Designing an antibody Fv against a Ylxp-like protein

The target is a Ylxp-like protein from Clostridium, with this sequence: MIIGTAEIVIRISWANSLKEKRMVSRSILAKIKNKFNISVAEIENMDEHKKLTIGLCCVSNSTNKSNEIINEVINFIYDNTEGEVIDVFTEIL

The starting Fv, with VH and VL each numbered sequentially, is: VH: DVKLQESGGGLVQPGGSLKLSCAASGFTFSDYGMSWVRQTPEKRLEWVAYINRAGDTTYYPDTVKGRFTISRDNAKNTLYLQMNSLKEDTAMYYCARGSSPKYRSGAMEVWGAGTTVTVSS VL: DIQMTQSPSSLSASLGGKVTITCKASQDIFNYLAWYQHKPGKGPRLLIHYTRVLRPGIPSRFSGSGSGRDYSFSISNLEPEDIATYYCLQYYDPYTFGGGTKLEIK

Folding the sequences together gives this model.
Amino acid sequence: MIIGTAEIVIRISWANSLKEKRMVSRSILAKIKNKFNISVAEIENMDEHKKLTIGLCCVSNSTNKSNEIINEVINFIYDNTEGEVIDVFTEIL
Amino acid sequence: DVKLQESGGGLVQPGGSLKLSCAASGFTFSDYGMSWVRQTPEKRLEWVAYINRAGDTTYYPDTVKGRFTISRDNAKNTLYLQMNSLKEDTAMYYCARGSSPKYRSGAMEVWGAGTTVTVSS
Amino acid sequence: DIQMTQSPSSLSASLGGKVTITCKASQDIFNYLAWYQHKPGKGPRLLIHYTRVLRPGIPSRFSGSGSGRDYSFSISNLEPEDIATYYCLQYYDPYTFGGGTKLEIK
């Protein structure tokens, strides 16, 4: 069993409240869940209104497939987020 | 404040041996995977060894496998490269640290200034 | 082994201008691509990892893009301190540097 993981950090420089951040967070998480069969959630910086940290994971039978899935989701985030992606970390377990 | 400093370079005859050291400071050394990378006289960069944070997993390219041994002493914050059977190995040797303590693999972010190894007859 | 073909090997540009450097991998590297700046007497400096993610403290005039096998790096608003040799690195399996690009400013 191969587990692909990623952590994506997004800066939302225009957000002035946690309510505004949660709207952005819920929007991107819903879009990811609708398109991909993966586990995804906000995982850190819950009290930071300008910083959104998304964690995700997938299960596959190969390292190449896990990297393909992760890369597709990260590219989707780049294309669909209302913020700026400022860091990306991945790991295959 | 984060610093890597290589030492142990010098002139060596073909077939000889040399051991390089890399002293680490300003970060928790035992949290990071480490690498050695060399720059050849032709200005090519070549990765030559990797060791994980625990020191129990190592990787080498075919060009040095069997001749080079990477090791670490986490109590001394020191990385080593034992080089045996030296041949076309003249280069500037750098030690390098990964970009995140949370993730074990990735691009090399912190580098030393290097130490020169010259193999000549 | 994954091979990295970096182009051009050297280039010259004017202050305030823009340059683009490319790297092509022999196979898909899934955006596991970094860009380094290297100046004489110093170790390489990581500018960008994961194709387009700037490291802390790196000016936004540096940028990266690409996917699959084809990757690009650009410097806009060139400054004198940008004189250096630039390298790409694939770190998908295990590590391969491109051949380097020597940048001069005239």

Every structure and every effect on binding described here comes from computation, not from experiment.

Step 1. The starting design is the first parent. Its VL L54, in CDR-L2, only grazes I86 on a target strand. What does L54A do?

Prediction: The design ranks about the same, and the parent stays. Alanine grazes I86 too, so the rest of the leucine side chain probably adds little.

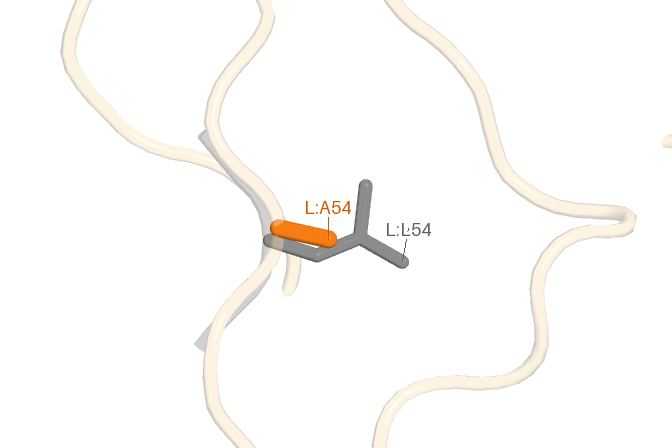
VL L54A, with no target residue near enough to draw; close-ups show the old side chain in gray, the new one in orange and target residues in blue. Throughout, dashed lines are the polar contacts of just the one model drawn; a bond that most other predictions lack is treated as absent in the text.

Step 2. Neither VH S105 in CDR-H3 nor VL Y91 in CDR-L3 keeps a steady contact with the target. What follows from combining VH S105P and VL Y91N?

Prediction: There is no appreciable gain or loss, and the pair is set aside. Neither new residue engages the target steadily, which may explain the tolerance, although VL F30 now reaches target N64.

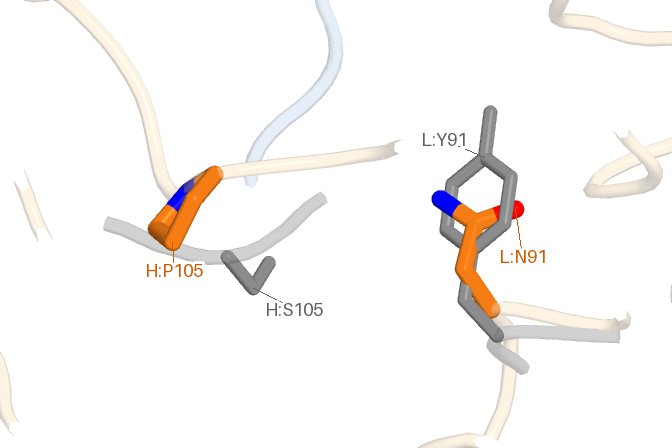
VH S105P and VL Y91N, with no target residue near enough to draw.

Step 3. VL N31, in CDR-L1, hydrogen-bonds to N75 on the target's helical face. How does N31Q compare?

Prediction: It ranks better and becomes the parent. Glutamine keeps the bond to N75, while VL F30 gains contact with target N64 and VL Y92 stops resting against target N67. An extra methylene may let the amide reach its partner with the loop more comfortably placed.

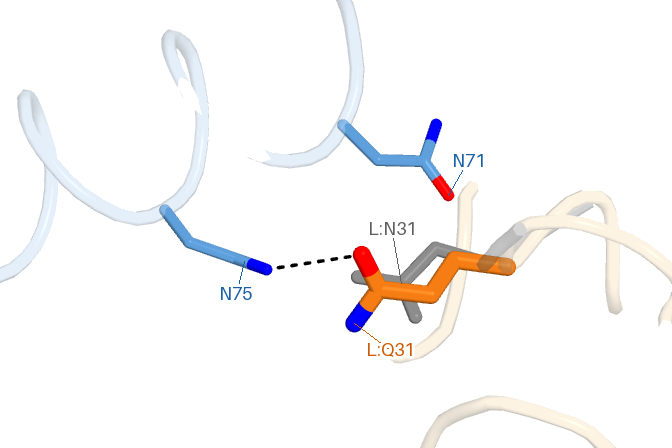
VL N31Q beside target N71 and N75.

Step 4. VL Y92, in CDR-L3, hydrogen-bonds to target N64. What happens with Y92V?

Prediction: The result is a large predicted gain, and Y92V is carried forward. Valine gives up the hydrogen bond and only brushes target N67, but VL F30 now lies against target N71. Removing the bulky ring may let neighbouring CDR-L1 settle onto the helix, a benefit that would outweigh the lost bond.

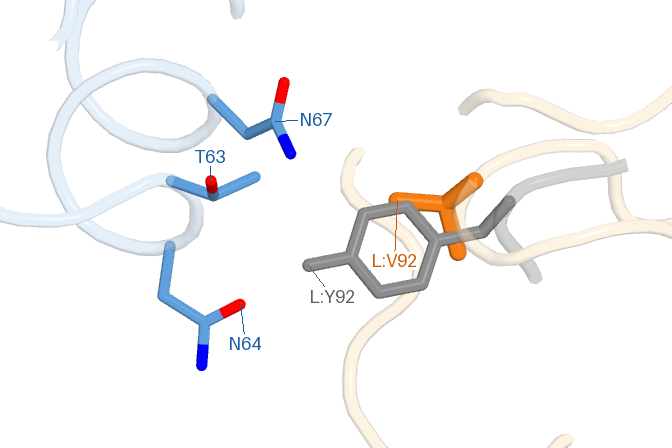
VL Y92V with target T63, N64 and N67.

Step 5. VL R52, in CDR-L2, rests against Y78 on the target's helical face. What is the effect of R52V?

Prediction: The design is far less likely to bind, by the model, and the parent stays. The variant cannot be placed on the target with confidence, so its contacts are unknown. Arginine can lay its long chain and flat, charged tip along an aromatic ring, and valine is probably too short to substitute.

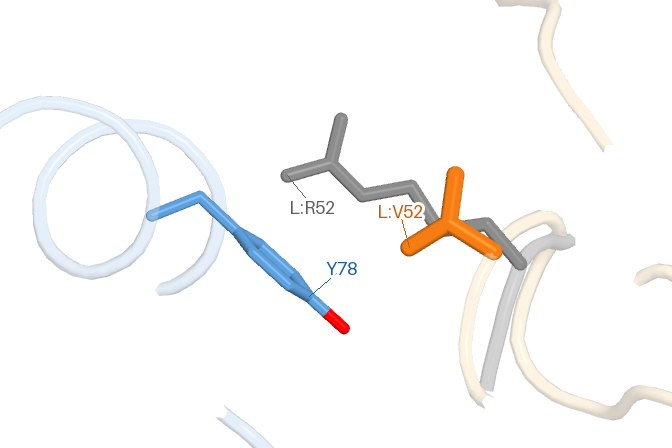
VL R52V near target Y78.

Step 6. VL Y50, in CDR-L2, hydrogen-bonds to target N71 and sits against I74 and V88, linking helix and strand. How does Y50N fare?

Prediction: It ranks far worse and is dropped. Asparagine retains only the V88 contact, and VL F30 loses both its packing and a backbone hydrogen bond at target N71. A short amide apparently cannot both cover the hydrophobic patch and reach the helix.

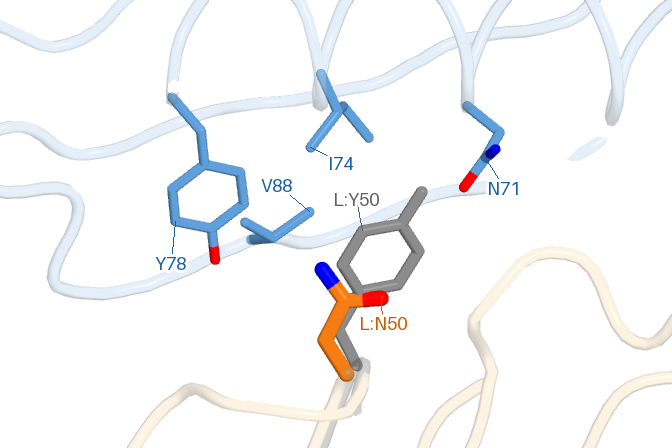
VL Y50N among target N71, I74, Y78 and V88.

Step 7. The parent still has VL R52 lying against target Y78. What does R52N do?

Prediction: A large predicted loss leaves the parent in place. Asparagine hydrogen-bonds to Y78, but the binder shifts on the target. Together with the valine result, this suggests that arginine's reach and broad contact, and possibly its charge, matter more than a hydrogen bond here.

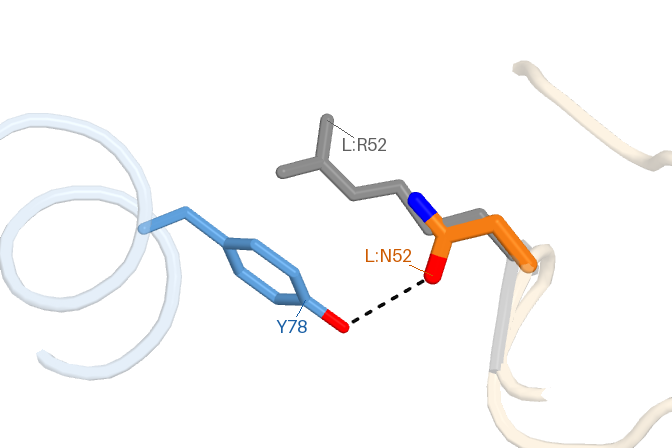
VL R52N near target Y78.

Step 8. In the parent's CDR-H3, VH Y103 lies against target E91 and VH R104 forms a salt bridge with target E7. What comes of Y103F together with R104Y?

Prediction: The ranking hardly moves, and neither mutation is kept. F103 spreads across target E7, F89, T90 and E91, while Y104 touches E91 and the salt bridge from that position disappears. Broader packing may offset the lost charge pair, but the two effects cannot be separated.

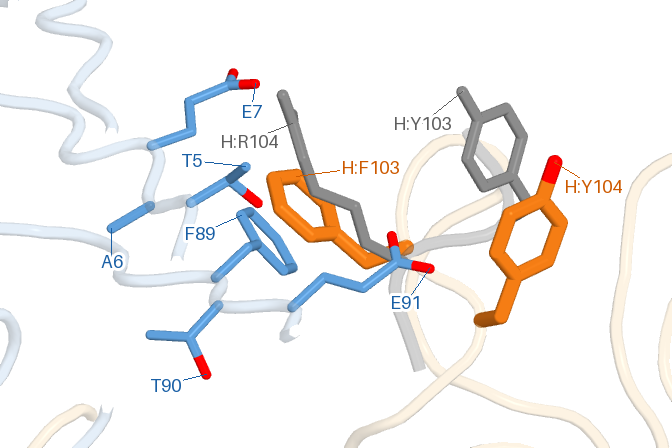
VH Y103F and R104Y with target T5, A6, E7, F89, T90 and E91.

Step 9. VL F30, in CDR-L1, covers target N64, N67, E68 and N71, and its backbone hydrogen-bonds to N71. How does F30L compare?

Prediction: By the model, this variant is much less likely to bind, so F30 stays. Leucine preserves most of the contacts, including the backbone bond, but misses N64, and VL Q31 stops packing against target N71. A broad, flat ring probably covers this polar surface better than a branched chain does.

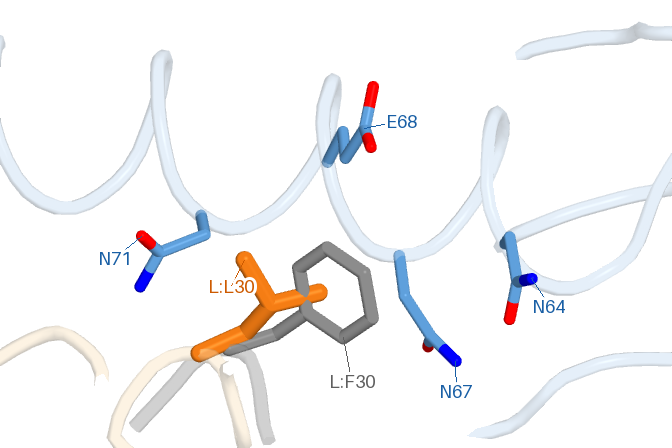
VL F30L against target N64, N67, E68 and N71.

Step 10. VL V92 makes only slight contact with target N67. What happens with V92H?

Prediction: It ranks worse, and valine is retained. Histidine skims target N64 and N67, while VL F30 loses its packing and backbone bond at target N71. As with tyrosine, a ring at position 92 seems to keep CDR-L1 from seating fully.

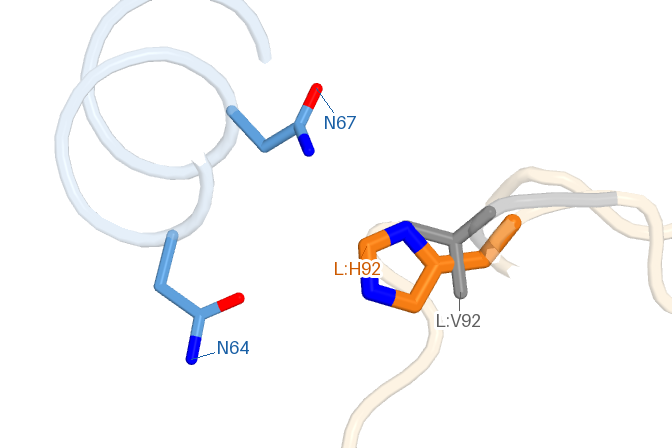
VL V92H beside target N64 and N67.

Step 11. VL Y50 bonds to target N71 and covers I74 and V88. What is the effect of Y50D?

Prediction: The predicted loss is large, and the parent stands. No reliable binding arrangement emerges. Aspartate lacks the ring's reach and would put a negative charge beside hydrophobic side chains, where shedding its water is likely to be costly.

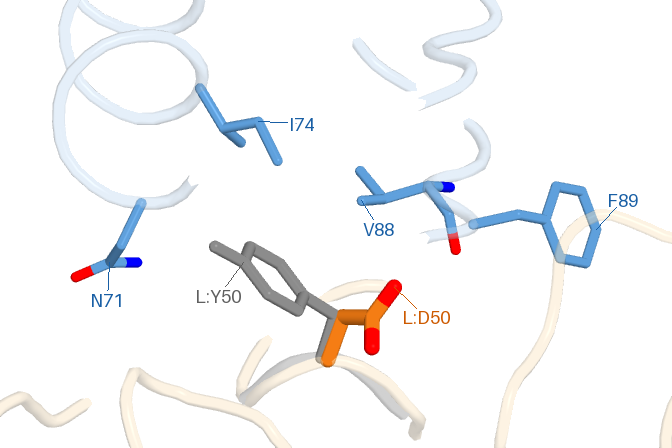
VL Y50D laid onto the parent's pose, with target N71, I74, V88 and F89.

Step 12. VL Y32, in CDR-L1, both packs against and hydrogen-bonds to target N67 on a helix and T90 on a strand. What does Y32F do?

Prediction: The design ranks worse and is not kept. Phenylalanine still touches both residues but bonds to neither. Since only the hydroxyl is removed, this site appears to value a polar group that can partner the target's side chains.

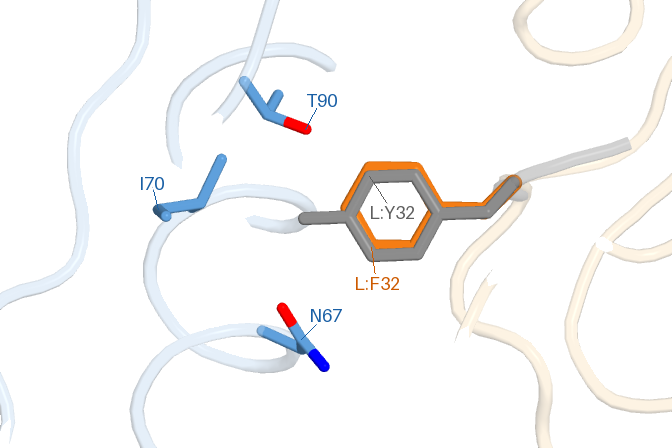
VL Y32F with target N67, I70 and T90.

Step 13. VH Y103 touches target E91, and VL V53, in CDR-L2, sits against target D87. How do VH Y103V and VL V53R fare together?

Prediction: They rank far worse, and both are discarded. The model finds no trustworthy placement for this binder. Valine may be too small at VH 103, or arginine too large at VL 53 despite the nearby acid; neither mutation can be singled out.

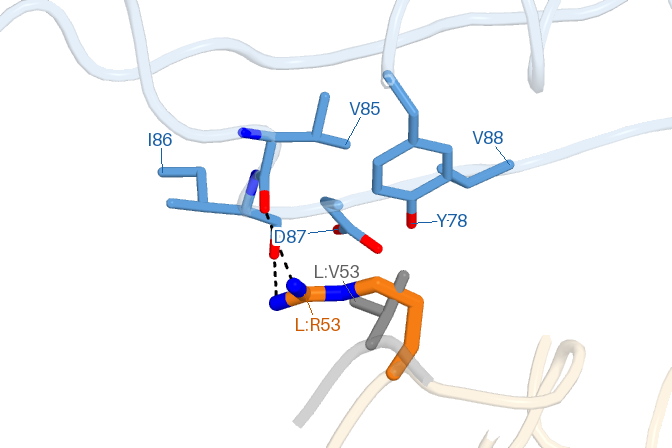
VL V53R with target Y78, V85, I86, D87 and V88.

Step 14. VH S100, in CDR-H3, rests against F89 on a target strand. What follows from S100N?

Prediction: The variant ranks level with the parent, which is retained. Asparagine touches F89 as serine does, and its amide finds no new partner, so the extra size seems to bring nothing.

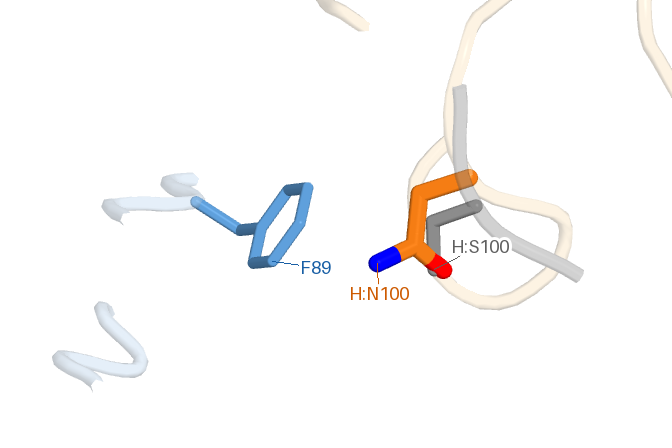
VH S100N beside target F89.

Step 15. VL H49, a framework residue, hydrogen-bonds to target D87 and the backbone of V88, and lies against F89. How does H49R compare?

Prediction: The model makes it less likely to bind, and histidine stays. Arginine keeps the V88 and F89 interactions and forms a salt bridge with D87. However, VL R55 loses its own salt bridge to D87, and VL V53 loses contact with that residue too. The new arginine probably displaces existing partners instead of adding to them.

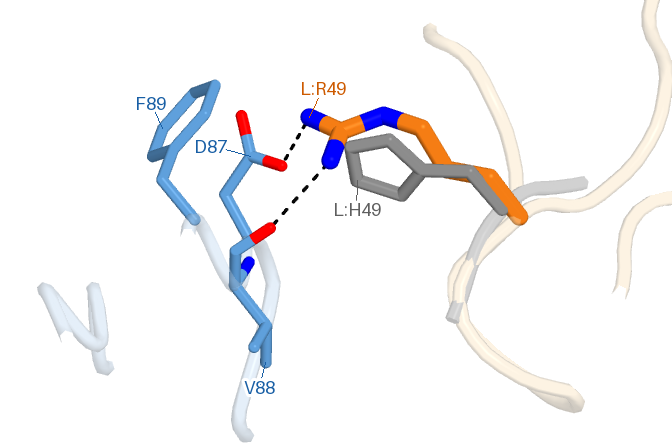
VL H49R with target D87, V88 and F89.

Step 16. VL Y50 spans target N71, I74 and V88 in the parent. What happens with Y50L?

Prediction: This brings a large predicted loss and is not adopted. Leucine touches only V88, and VL F30 no longer packs against target N71, although VL V53 gains contact with target Y78. Hydrophobicity alone seems insufficient: like asparagine and aspartate, leucine lacks tyrosine's long ring with a hydrogen-bonding tip.

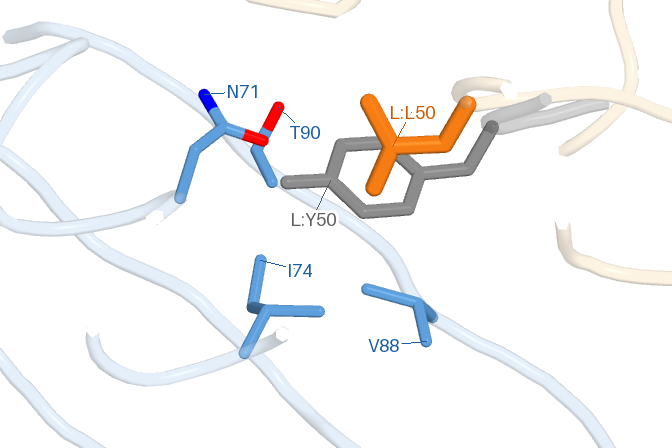
VL Y50L among target N71, I74, V88 and T90.

Step 17. VH S100 still lies against target F89. What is the effect of S100H?

Prediction: The ranking is essentially unchanged, so serine remains. Histidine keeps the F89 contact and adds no other. With serine, asparagine and histidine faring alike, this position appears to have spare room and little preference among them.

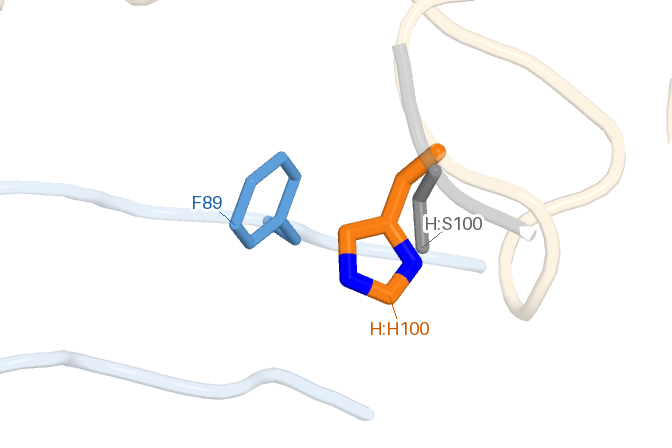
VH S100H beside target F89.

Step 18. VH Y103 touches target E91, while VL Y32 packs against and bonds to target N67 and T90. What comes of VH Y103F together with VL Y32Q?

Prediction: The pair ranks better and becomes the parent. F103 extends over target E7, F89, T90 and E91. Q32 keeps a hydrogen bond to N67 but gives up the ring's packing and the bond to T90, which VL Y50 now touches. Glutamine may supply the polar group missing in Y32F while leaving more room for its neighbours. Neither mutation is tested alone, so the gain belongs to the pair.

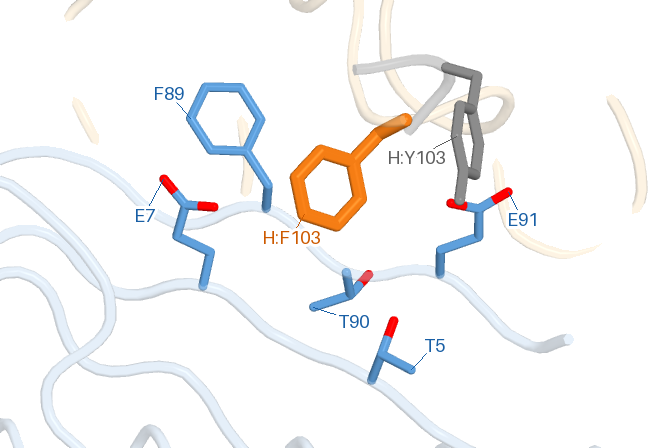
VH Y103F with target T5, E7, F89, T90 and E91.

The best design overall comes from step 18 and carries VH Y103F with VL N31Q, Y32Q and Y92V. It ranks far better than the start, and its interface is predicted with confidence.

Its sequence is: VH: DVKLQESGGGLVQPGGSLKLSCAASGFTFSDYGMSWVRQTPEKRLEWVAYINRAGDTTYYPDTVKGRFTISRDNAKNTLYLQMNSLKEDTAMYYCARGSSPKFRSGAMEVWGAGTTVTVSS VL: DIQMTQSPSSLSASLGGKVTITCKASQDIFQQLAWYQHKPGKGPRLLIHYTRVLRPGIPSRFSGSGSGRDYSFSISNLEPEDIATYYCLQYVDPYTFGGGTKLEIK

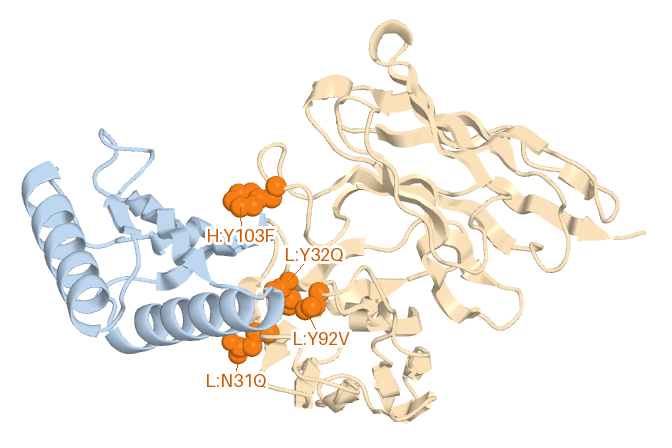
The whole final complex, with the target in pale blue, the binder in pale orange and side chains that differ from the start as orange spheres.

The predictions favor a binder that spans the target's helical face and the neighbouring strands. On the helical side, they favor phenylalanine at VL 30 over target N64, N67, E68 and N71, glutamine at VL 31 bonding to N71 and N75, and a side chain at VL 32 that can hydrogen-bond to N67. Compact valine does best at VL 92, apparently by leaving that loop room. Tyrosine at VL 50 ties target N71 to I74 and V88, and arginine at VL 52 covers Y78.

Along the strands, the favored design keeps VL H49, V53 and R55 around target D87. In CDR-H3, VH F103 lies across target E7 and F89 to E91, while VH K102 pairs with E7 and E44 and VH R104 with E91, though none of these CDR-H3 residues is tested alone. VH 100 and VL 54 tolerate the changes tried.

The predictions argue against smaller side chains at VL 30, 50 and 52, rings at VL 92, a purely nonpolar ring at VL 32, an arginine at VL 49 competing for target D87, and the combination of VH Y103V with VL V53R. A new hydrogen bond or salt bridge is not favored when it comes at the expense of the contacts around it.